# Reading a minibinder's interface with a lipocalin-family protein

The target is a eukaryotic lipocalin/cytosolic fatty-acid binding domain-containing protein.

Target sequence: MSFYGKKYKKTRLENSEEFMELLKVPEPTRQMLRNMDTISTFQKNDDGSIQYIVFKAGAEAFNQKITPGVDADFKTPDGSNAKVHFELKGDTLESVITLSNGHKLHLDRIFEGNTMKQIAWKEGLDLKSITYYEVV

Starting binder sequence: NRVLVKIEKLSDDEYRITIYWDEDGDVREYLIIEYNPKTNTAIFYFPLVDDEDKVAAFIGLFLAFLDGFVAGADPYNQ

Predicted structure:
């Protein structure tokens, strides 16, 4: 079964607090990551890209076009660049963020049946943060 | 304590997204994003974060960005 068009809701977080503490994530961002009442969906666009849409309380709150195989560039306040790269490999959507200082962060979404498992890690750290989703 | 969001369309080429941190009624700017949808480029500012902590804030932003971070915040309009 395809993961496109299904609505995924967070059901459980694993290791997320320790992960955020090791990375020293500021509290406001930690609160955004703890939000459990959002619904995530992935739509296939005609050009092969993916539309990632997140709903809160029934209203669309986030909408991003993901183009697998293409780097996206972002600028930081210190003038450095960051690159985000997506790859779709079967039923796994891989994401990697490469900072100009050499840090690499990974976030993989593994789709299986009516579940999605989102796994985040930083290269060089043994700990992985896991977010579990189920279709609603 | 909670996170609030304000989205402003300044022109066809410029959006400003402000993330606020509400700490017991003391509402302060945490993150400002200046986004150009035509070039798909963004500039990120962390007014509330000390310089030595900005790398960690940026790491957290990318984790939140990949998780639809704006959806984790309530609307703020004042």
């Amino acid at each position: 079964m395809s993961f496109y068009g299904k609505k995924y809701k967070k059901t459980r977080l694993e290791n997320s607090e320790e992960f955020m503490e090791l990375l020293k994530v500021p509290e406001p961002t930690r609160q955004m990551l703890r939000n459990m009442d959002t619904i995530s969906t992935f739509q296939k666009n005609d050009d092969g890209s993916i539309q990632y849409i997140v709903f809160k309380a029934g209203a669309e709150a986030f909408n991003q076009k993901i183009t697998p195989g293409v780097d996206a560039d972002f600028k930081t306040p210190d003038g450095s660049n960051a690159k985000v790269h997506f790859e779709l490999k079967g039923d796994t959507l891989e994401s990697v963020i490469t900072l100009s200082n050499g840090h690499k962060l990974h976030l993989d979404r593994i789709f299986e049946g009516n579940t999605m498992k989102q796994i985040a890690w930083k290269e060089g750290l043994d700990l992985k943060s896991i977010t579990y989703y189920e279709v609603v | 304590n909670r996170v609030l969001v304000k989205i402003e369309k300044l022109s066809d080429d410029e959006y400003r997204i402000t993330i606020y941190w509400d700490e017991d009624g003391d509402v302060r700017e945490y993150l400002i994003i200046e986004y150009n949808p035509k070039t798909n480029t963004a500039i990120f500012y962390f007014p509330l974060v000390d310089d030595e902590d900005k790398v960690a804030a940026f790491i957290g932003l990318f984790l939140a960005f990949l998780d639809g971070f704006v959806a984790g915040a309530d609307p703020y309009n004042q």

All structures and outcomes here come from computational prediction, not laboratory measurement.

## 1. Phe69→Asp

What happens when Phe69→Asp puts a charge in a binder loop? Binding is predicted to strengthen greatly, and this variant becomes the current lead. Phenylalanine rests against target Met32. Aspartate keeps that contact, reaches target Leu33, hydrogen-bonds to Asn35 and takes over a salt bridge to Lys10 from binder Asp67. These polar partners probably explain why a carboxylate suits the site.

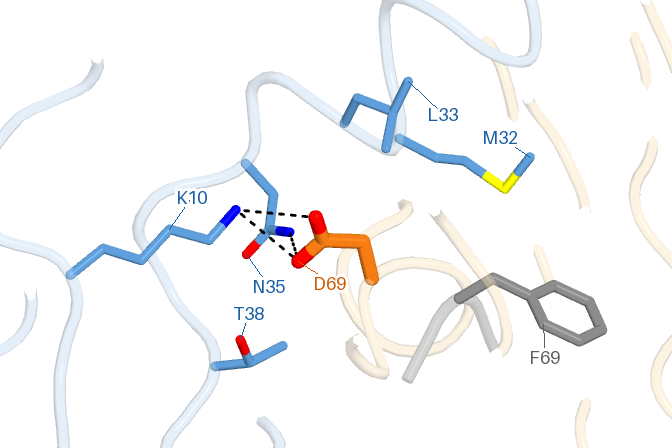
Phe69→Asp, with the old side chain gray, the new one orange, and target residues including Lys10, Met32, Leu33 and Asn35 blue. The close-ups each come from a single predicted structure, whose polar contacts are dashed; the description keeps to bonds found in a majority of the models.

## 2. Arg2→His

Does Arg2→His, in the binder's first strand, matter? Predicted binding is about the same, so the current lead stays. Either side chain only grazes target Gln31, leaving apparently little to gain or lose.

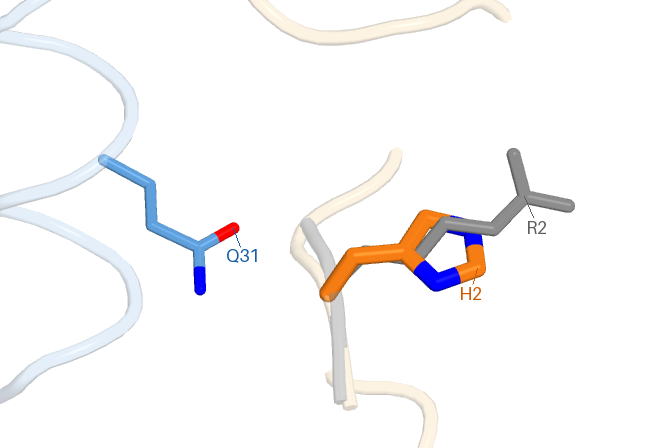
Arg2→His beside target Gln31.

## 3. Asp69→Arg

What does reversing a charge with Asp69→Arg do? It is predicted to weaken binding, and Asp69 stays. Arginine hydrogen-bonds to target Thr131 and the Leu33 backbone, but brings a positive charge close to Lys10. Trading a salt bridge for repulsion likely outweighs those bonds.

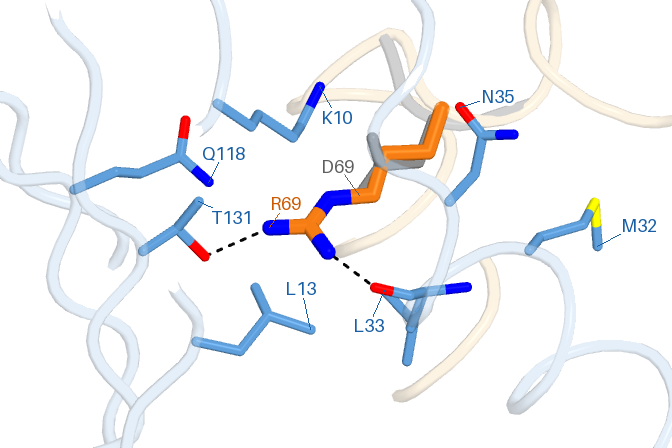
Asp69→Arg among target Lys10, Leu33, Asn35 and Thr131.

## 4. Ala64→Ile, Phe65→Ile and Ala73→Ile

How does the binder fare with Ala64→Ile and Phe65→Ile in its helix, plus Ala73→Ile in the following loop? Together they are predicted to diminish binding sharply, and none is kept. Ile64 and Ile73 both settle against target Met32. However, Phe65 lies against target Phe62 and Phe74, whereas Ile65 merely brushes target Phe62 and Gln64. Lost aromatic packing is a plausible cause, though the replacements are not separated.

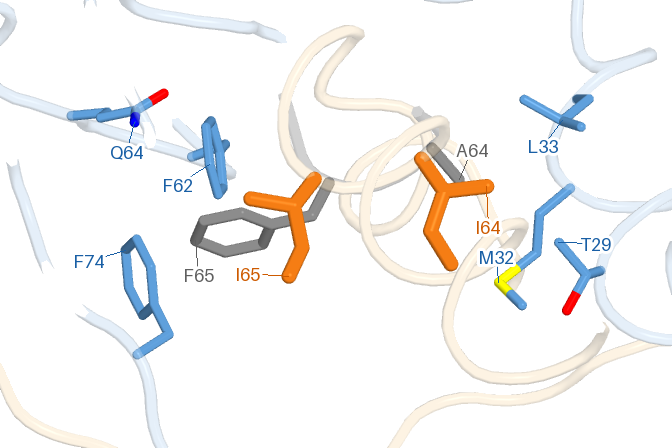
Ala64→Ile and Phe65→Ile with target Met32, Leu33, Phe62, Gln64 and Phe74.

## 5. Ala64→Leu

What about Ala64→Leu alone? Modelled binding hardly moves, and alanine stays. Leucine extends alanine's contact with target Leu33 to Thr29 and Met32, just as isoleucine does. The site seems to tolerate bulk without rewarding it, hinting that the previous loss arose elsewhere, although isoleucine suits helices less well than leucine.

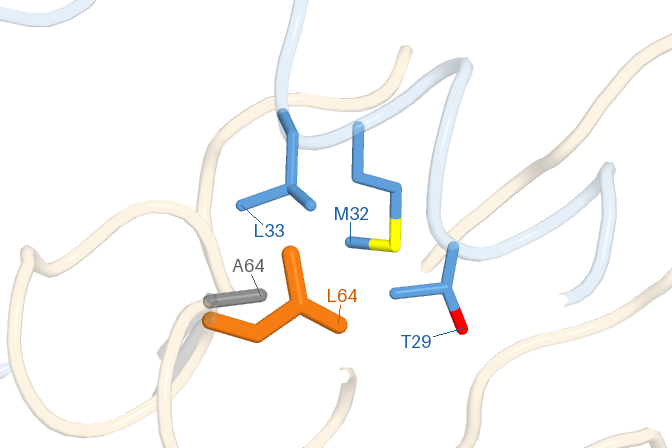
Ala64→Leu with target Thr29, Met32 and Leu33.

## 6. Asn40→Lys, Ile43→Leu and Phe44→Ala

What follows from Asn40→Lys, Ile43→Leu and Phe44→Ala in the binder's fourth strand? The set is predicted to weaken binding severely and is dropped. In the current lead, Asn40 hydrogen-bonds to the backbone of target Lys65, Ile43 touches target Pro77, and Phe44 meets target Phe74 while pairing backbones with Lys75. The variant cannot be placed reliably on the target, so disruption of this strand pairing is only a guess.

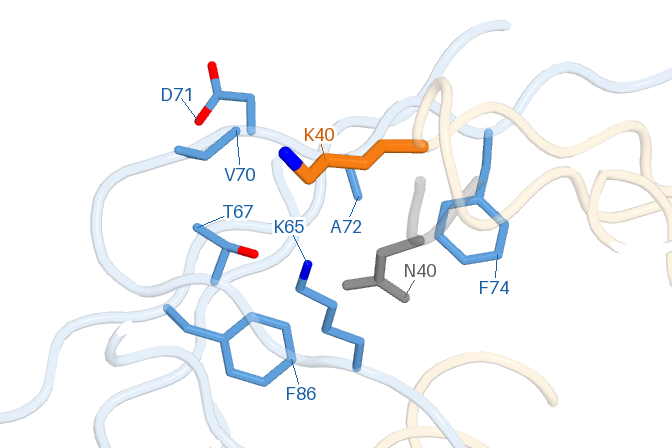
Asn40→Lys with target Lys65, Asp71, Ala72 and Phe74.

## 7. Phe46→Ser

Suppose Phe46→Ser removes a ring from a binder loop: what then? The replacement is predicted to boost binding and joins the current lead. Phenylalanine leans on target Thr76, while serine has no lasting target contact. Elsewhere, binder Leu66 gains contact with target Phe86. The helix may settle differently, but the contacts do not clearly explain the gain.

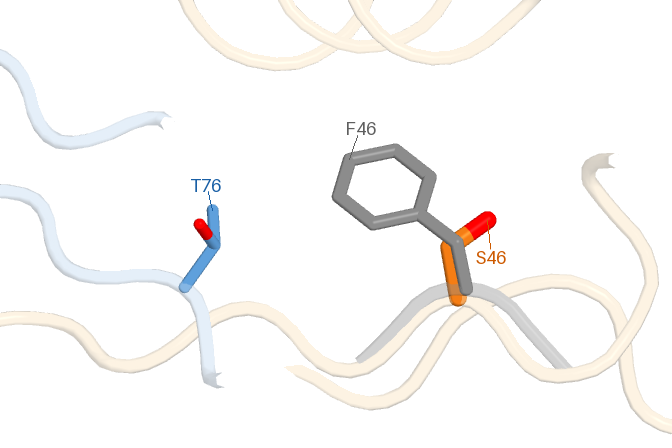
Phe46→Ser near target Thr76.

## 8. Leu66→Ile

Can the target tell isomers apart, as in the helix replacement Leu66→Ile? Predicted binding weakens, so leucine stays. It nestles among target Phe74, Val84, Phe86 and Ile97, of which isoleucine retains only Phe86. Both keep a backbone hydrogen bond to target Arg109. Branching nearer the backbone probably fills this hydrophobic pocket less well.

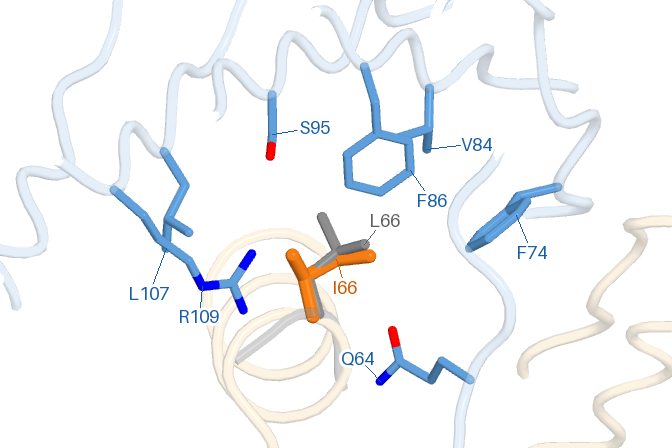
Leu66→Ile among target Phe74, Val84, Phe86 and Arg109.

## 9. Val3→Met

How does lengthening a first-strand side chain with Val3→Met turn out? It is predicted to diminish binding greatly and is set aside. Methionine keeps valine's contact with target Met32 and its backbone hydrogen bond to Gln31, while its packing shifts from Gln31 to Pro28. Farther away, binder Asn40 and Ala42 lose their backbone pairing with target Asp73. The longer side chain may nudge the whole binder out of position.

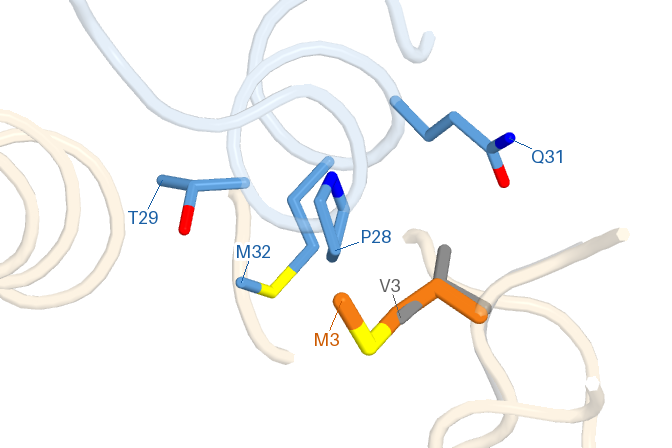
Val3→Met with target Pro28, Gln31 and Met32.

## 10. Asn1→Tyr, Tyr15→Gln and Phe44→Tyr

What comes of combining Asn1→Tyr, Tyr15→Gln and Phe44→Tyr? Binding is predicted to weaken sharply, and the current lead stands. Beforehand, terminal Asn1 skims target Gln31, second-strand Tyr15 engages target Phe62 and Asn63, and Phe44 sits against target Phe74. No dependable arrangement emerges for the variant. Like the sixth variant, it alters Phe44, which casts suspicion on that position without isolating it.

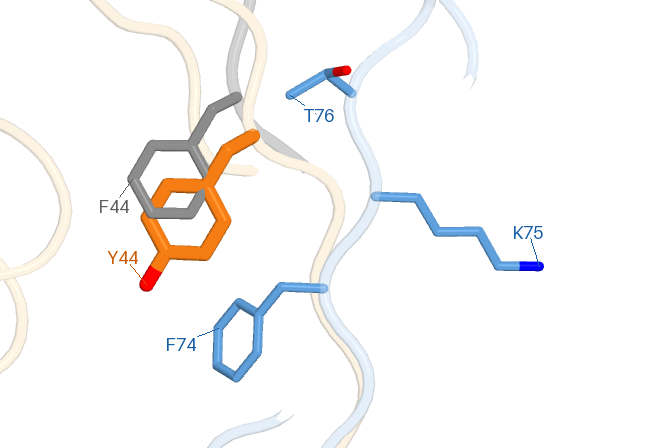
Phe44→Tyr with target Phe74, Lys75 and Thr76.

## 11. Leu66→Arg

And if Leu66→Arg places a charge on the helix? Predicted binding diminishes greatly, so Leu66 remains. Arginine hydrogen-bonds to target Gln64 and touches Phe86 and Leu107, but gives up Phe74, Val84 and Ile97. Isoleucine loses that same packing, and burying a charge likely adds a further cost.

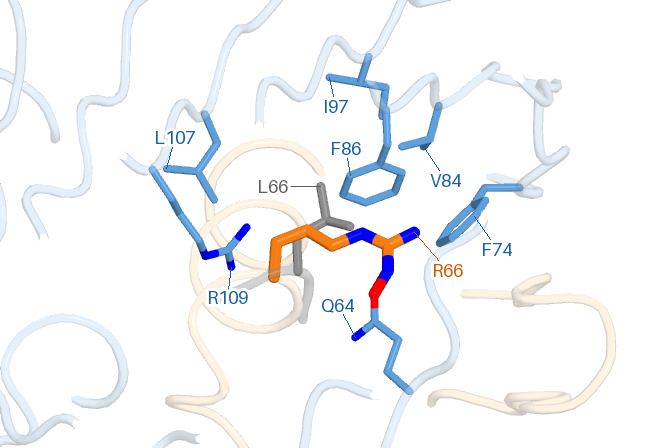
Leu66→Arg among target Gln64, Phe74, Val84, Phe86 and Ile97.

## 12. Pro37→Gln

What does Pro37→Gln do in the loop before the binder's fourth strand? It is predicted to strengthen binding and is carried forward. Proline scarcely reaches target Lys65, whereas glutamine lies against it and hydrogen-bonds to target Gln51 and Asn63. Its flexible amide appears to satisfy polar groups that proline cannot.

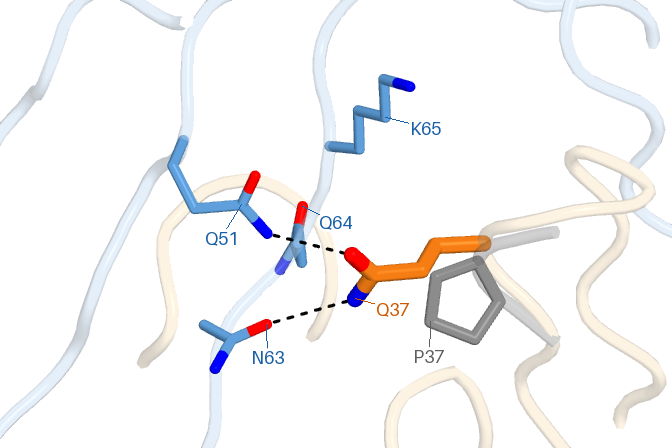
Pro37→Gln with target Gln51, Asn63 and Lys65.

## 13. Leu61→Ala, Phe62→Ile and Asp67→Thr

Where do the helix replacements Leu61→Ala, Phe62→Ile and Asp67→Thr take the design? Jointly they are predicted to boost binding, and all enter the current lead. Ala61 largely withdraws from target Thr29. Ile62 keeps target Phe74 and Ile97 but loses Ala82 and Leu99. Thr67 retains a backbone hydrogen bond to target Tyr52 and adds packing against Leu107 and Gln118. Shedding a charge near hydrophobic residues may help, but no single replacement can be credited.

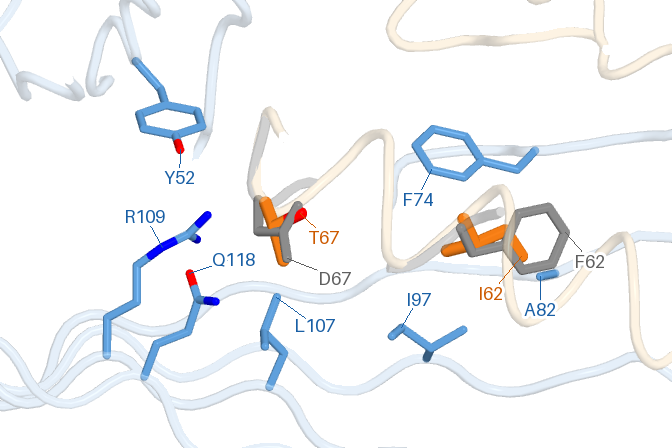
Asp67→Thr and Phe62→Ile with target Tyr52, Phe74, Ile97, Leu107 and Gln118.

## 14. Arg2→Lys, Tyr15→Gln and Asn40→Gln

How do the strand replacements Arg2→Lys, Tyr15→Gln and Asn40→Gln add up? Predicted binding holds about level, and none is adopted. Lys2, like arginine, only grazes target Gln31. Gln15 loses tyrosine's packing against target Phe62 but hydrogen-bonds to the Asn63 backbone. Gln40 preserves backbone pairing with target Asp73, which may be why it is tolerated.

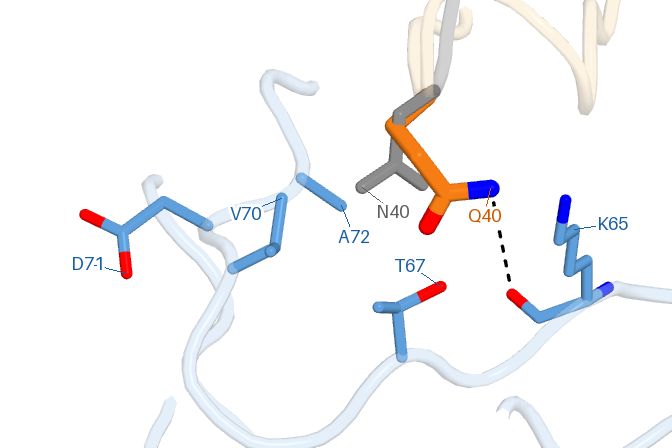
Asn40→Gln with target Lys65, Asp71 and Ala72.

## 15. Ala71→Leu

What is the effect of enlarging a loop residue with Ala71→Leu? Computed binding is essentially unchanged, so alanine stays. Leucine adds target Val54 and Phe55 to alanine's contact with target Phe62, while binder Asn1 and Val3 lose backbone hydrogen bonds to target Gln31. The gains and losses may cancel.

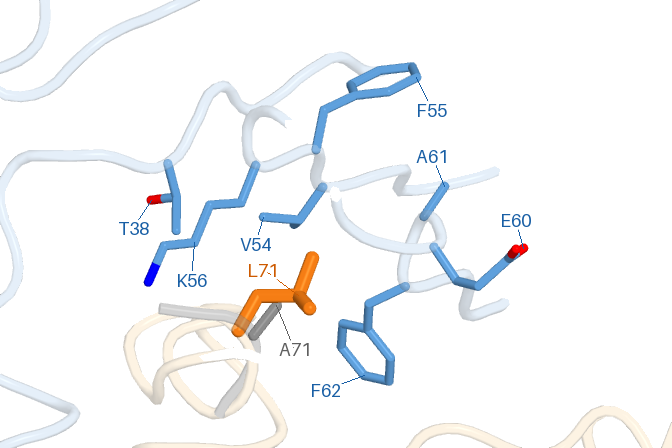
Ala71→Leu with target Val54, Phe55 and Phe62.

## 16. Arg2→Lys, Tyr15→Gln and Trp21→Tyr

What if Arg2→Lys and Tyr15→Gln come with Trp21→Tyr in the second strand? The prediction shows little change in binding, and the current lead is kept. Lys2 and Gln15 behave as before. Tyr21 retains tryptophan's contact with target Pro28 but not Gln31, so a smaller ring seems sufficient. With Gln15 tolerated again, the tenth variant's loss more likely involves Asn1→Tyr or Phe44→Tyr.

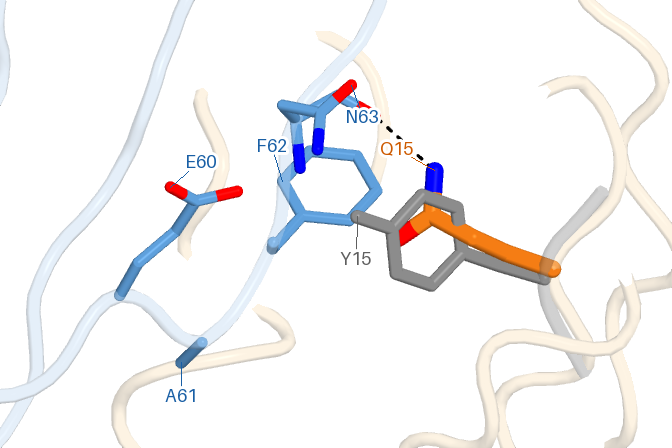
Tyr15→Gln with target Phe62 and Asn63.

## What this target wants from a binder

The best design of the series carries Pro37→Gln, Phe46→Ser, Leu61→Ala, Phe62→Ile, Asp67→Thr and Phe69→Asp. It is predicted to bind far more strongly than the start, with a confidently modelled interface.

Final binder sequence: NRVLVKIEKLSDDEYRITIYWDEDGDVREYLIIEYNQKTNTAIFYSPLVDDEDKVAAFIGAILAFLTGDVAGADPYNQ

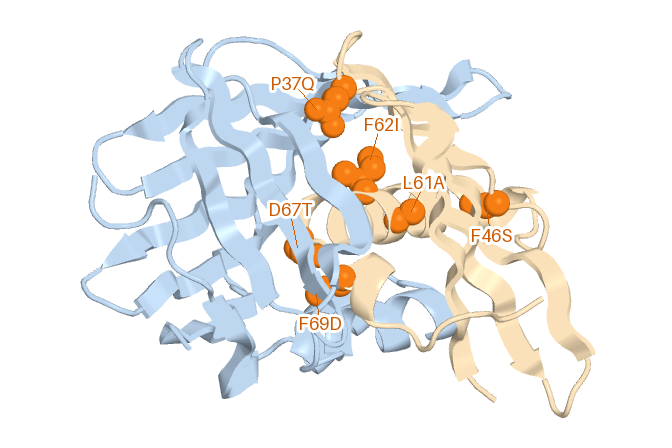
The final complex, with the target pale blue, the binder pale orange and side chains that differ from the start as orange spheres.

The predictions favor a hydrophobic binder helix against the target's strands, with leucine at 66 reaching target Phe74, Val84 and Ile97. Around it they favor matched polar groups: a carboxylate at binder position 69 for target Lys10 and Asn35, and an amide at 37 for target Gln51 and Asn63. Serine is preferred to phenylalanine at binder position 46.

Less certainly, since the evidence comes from combined replacements, they favor keeping binder Phe44 and Phe65 and adopting Ala61, Ile62 and Thr67 together. Backbone pairing between the binder's fourth strand and target Asp73 and Lys75 also appears worth preserving.

On the binder, the predictions argue against arginine at 66 or 69, isoleucine at 66 and methionine at 3. Leucine at 64 or 71 touches more of the target but brings no predicted gain in binding.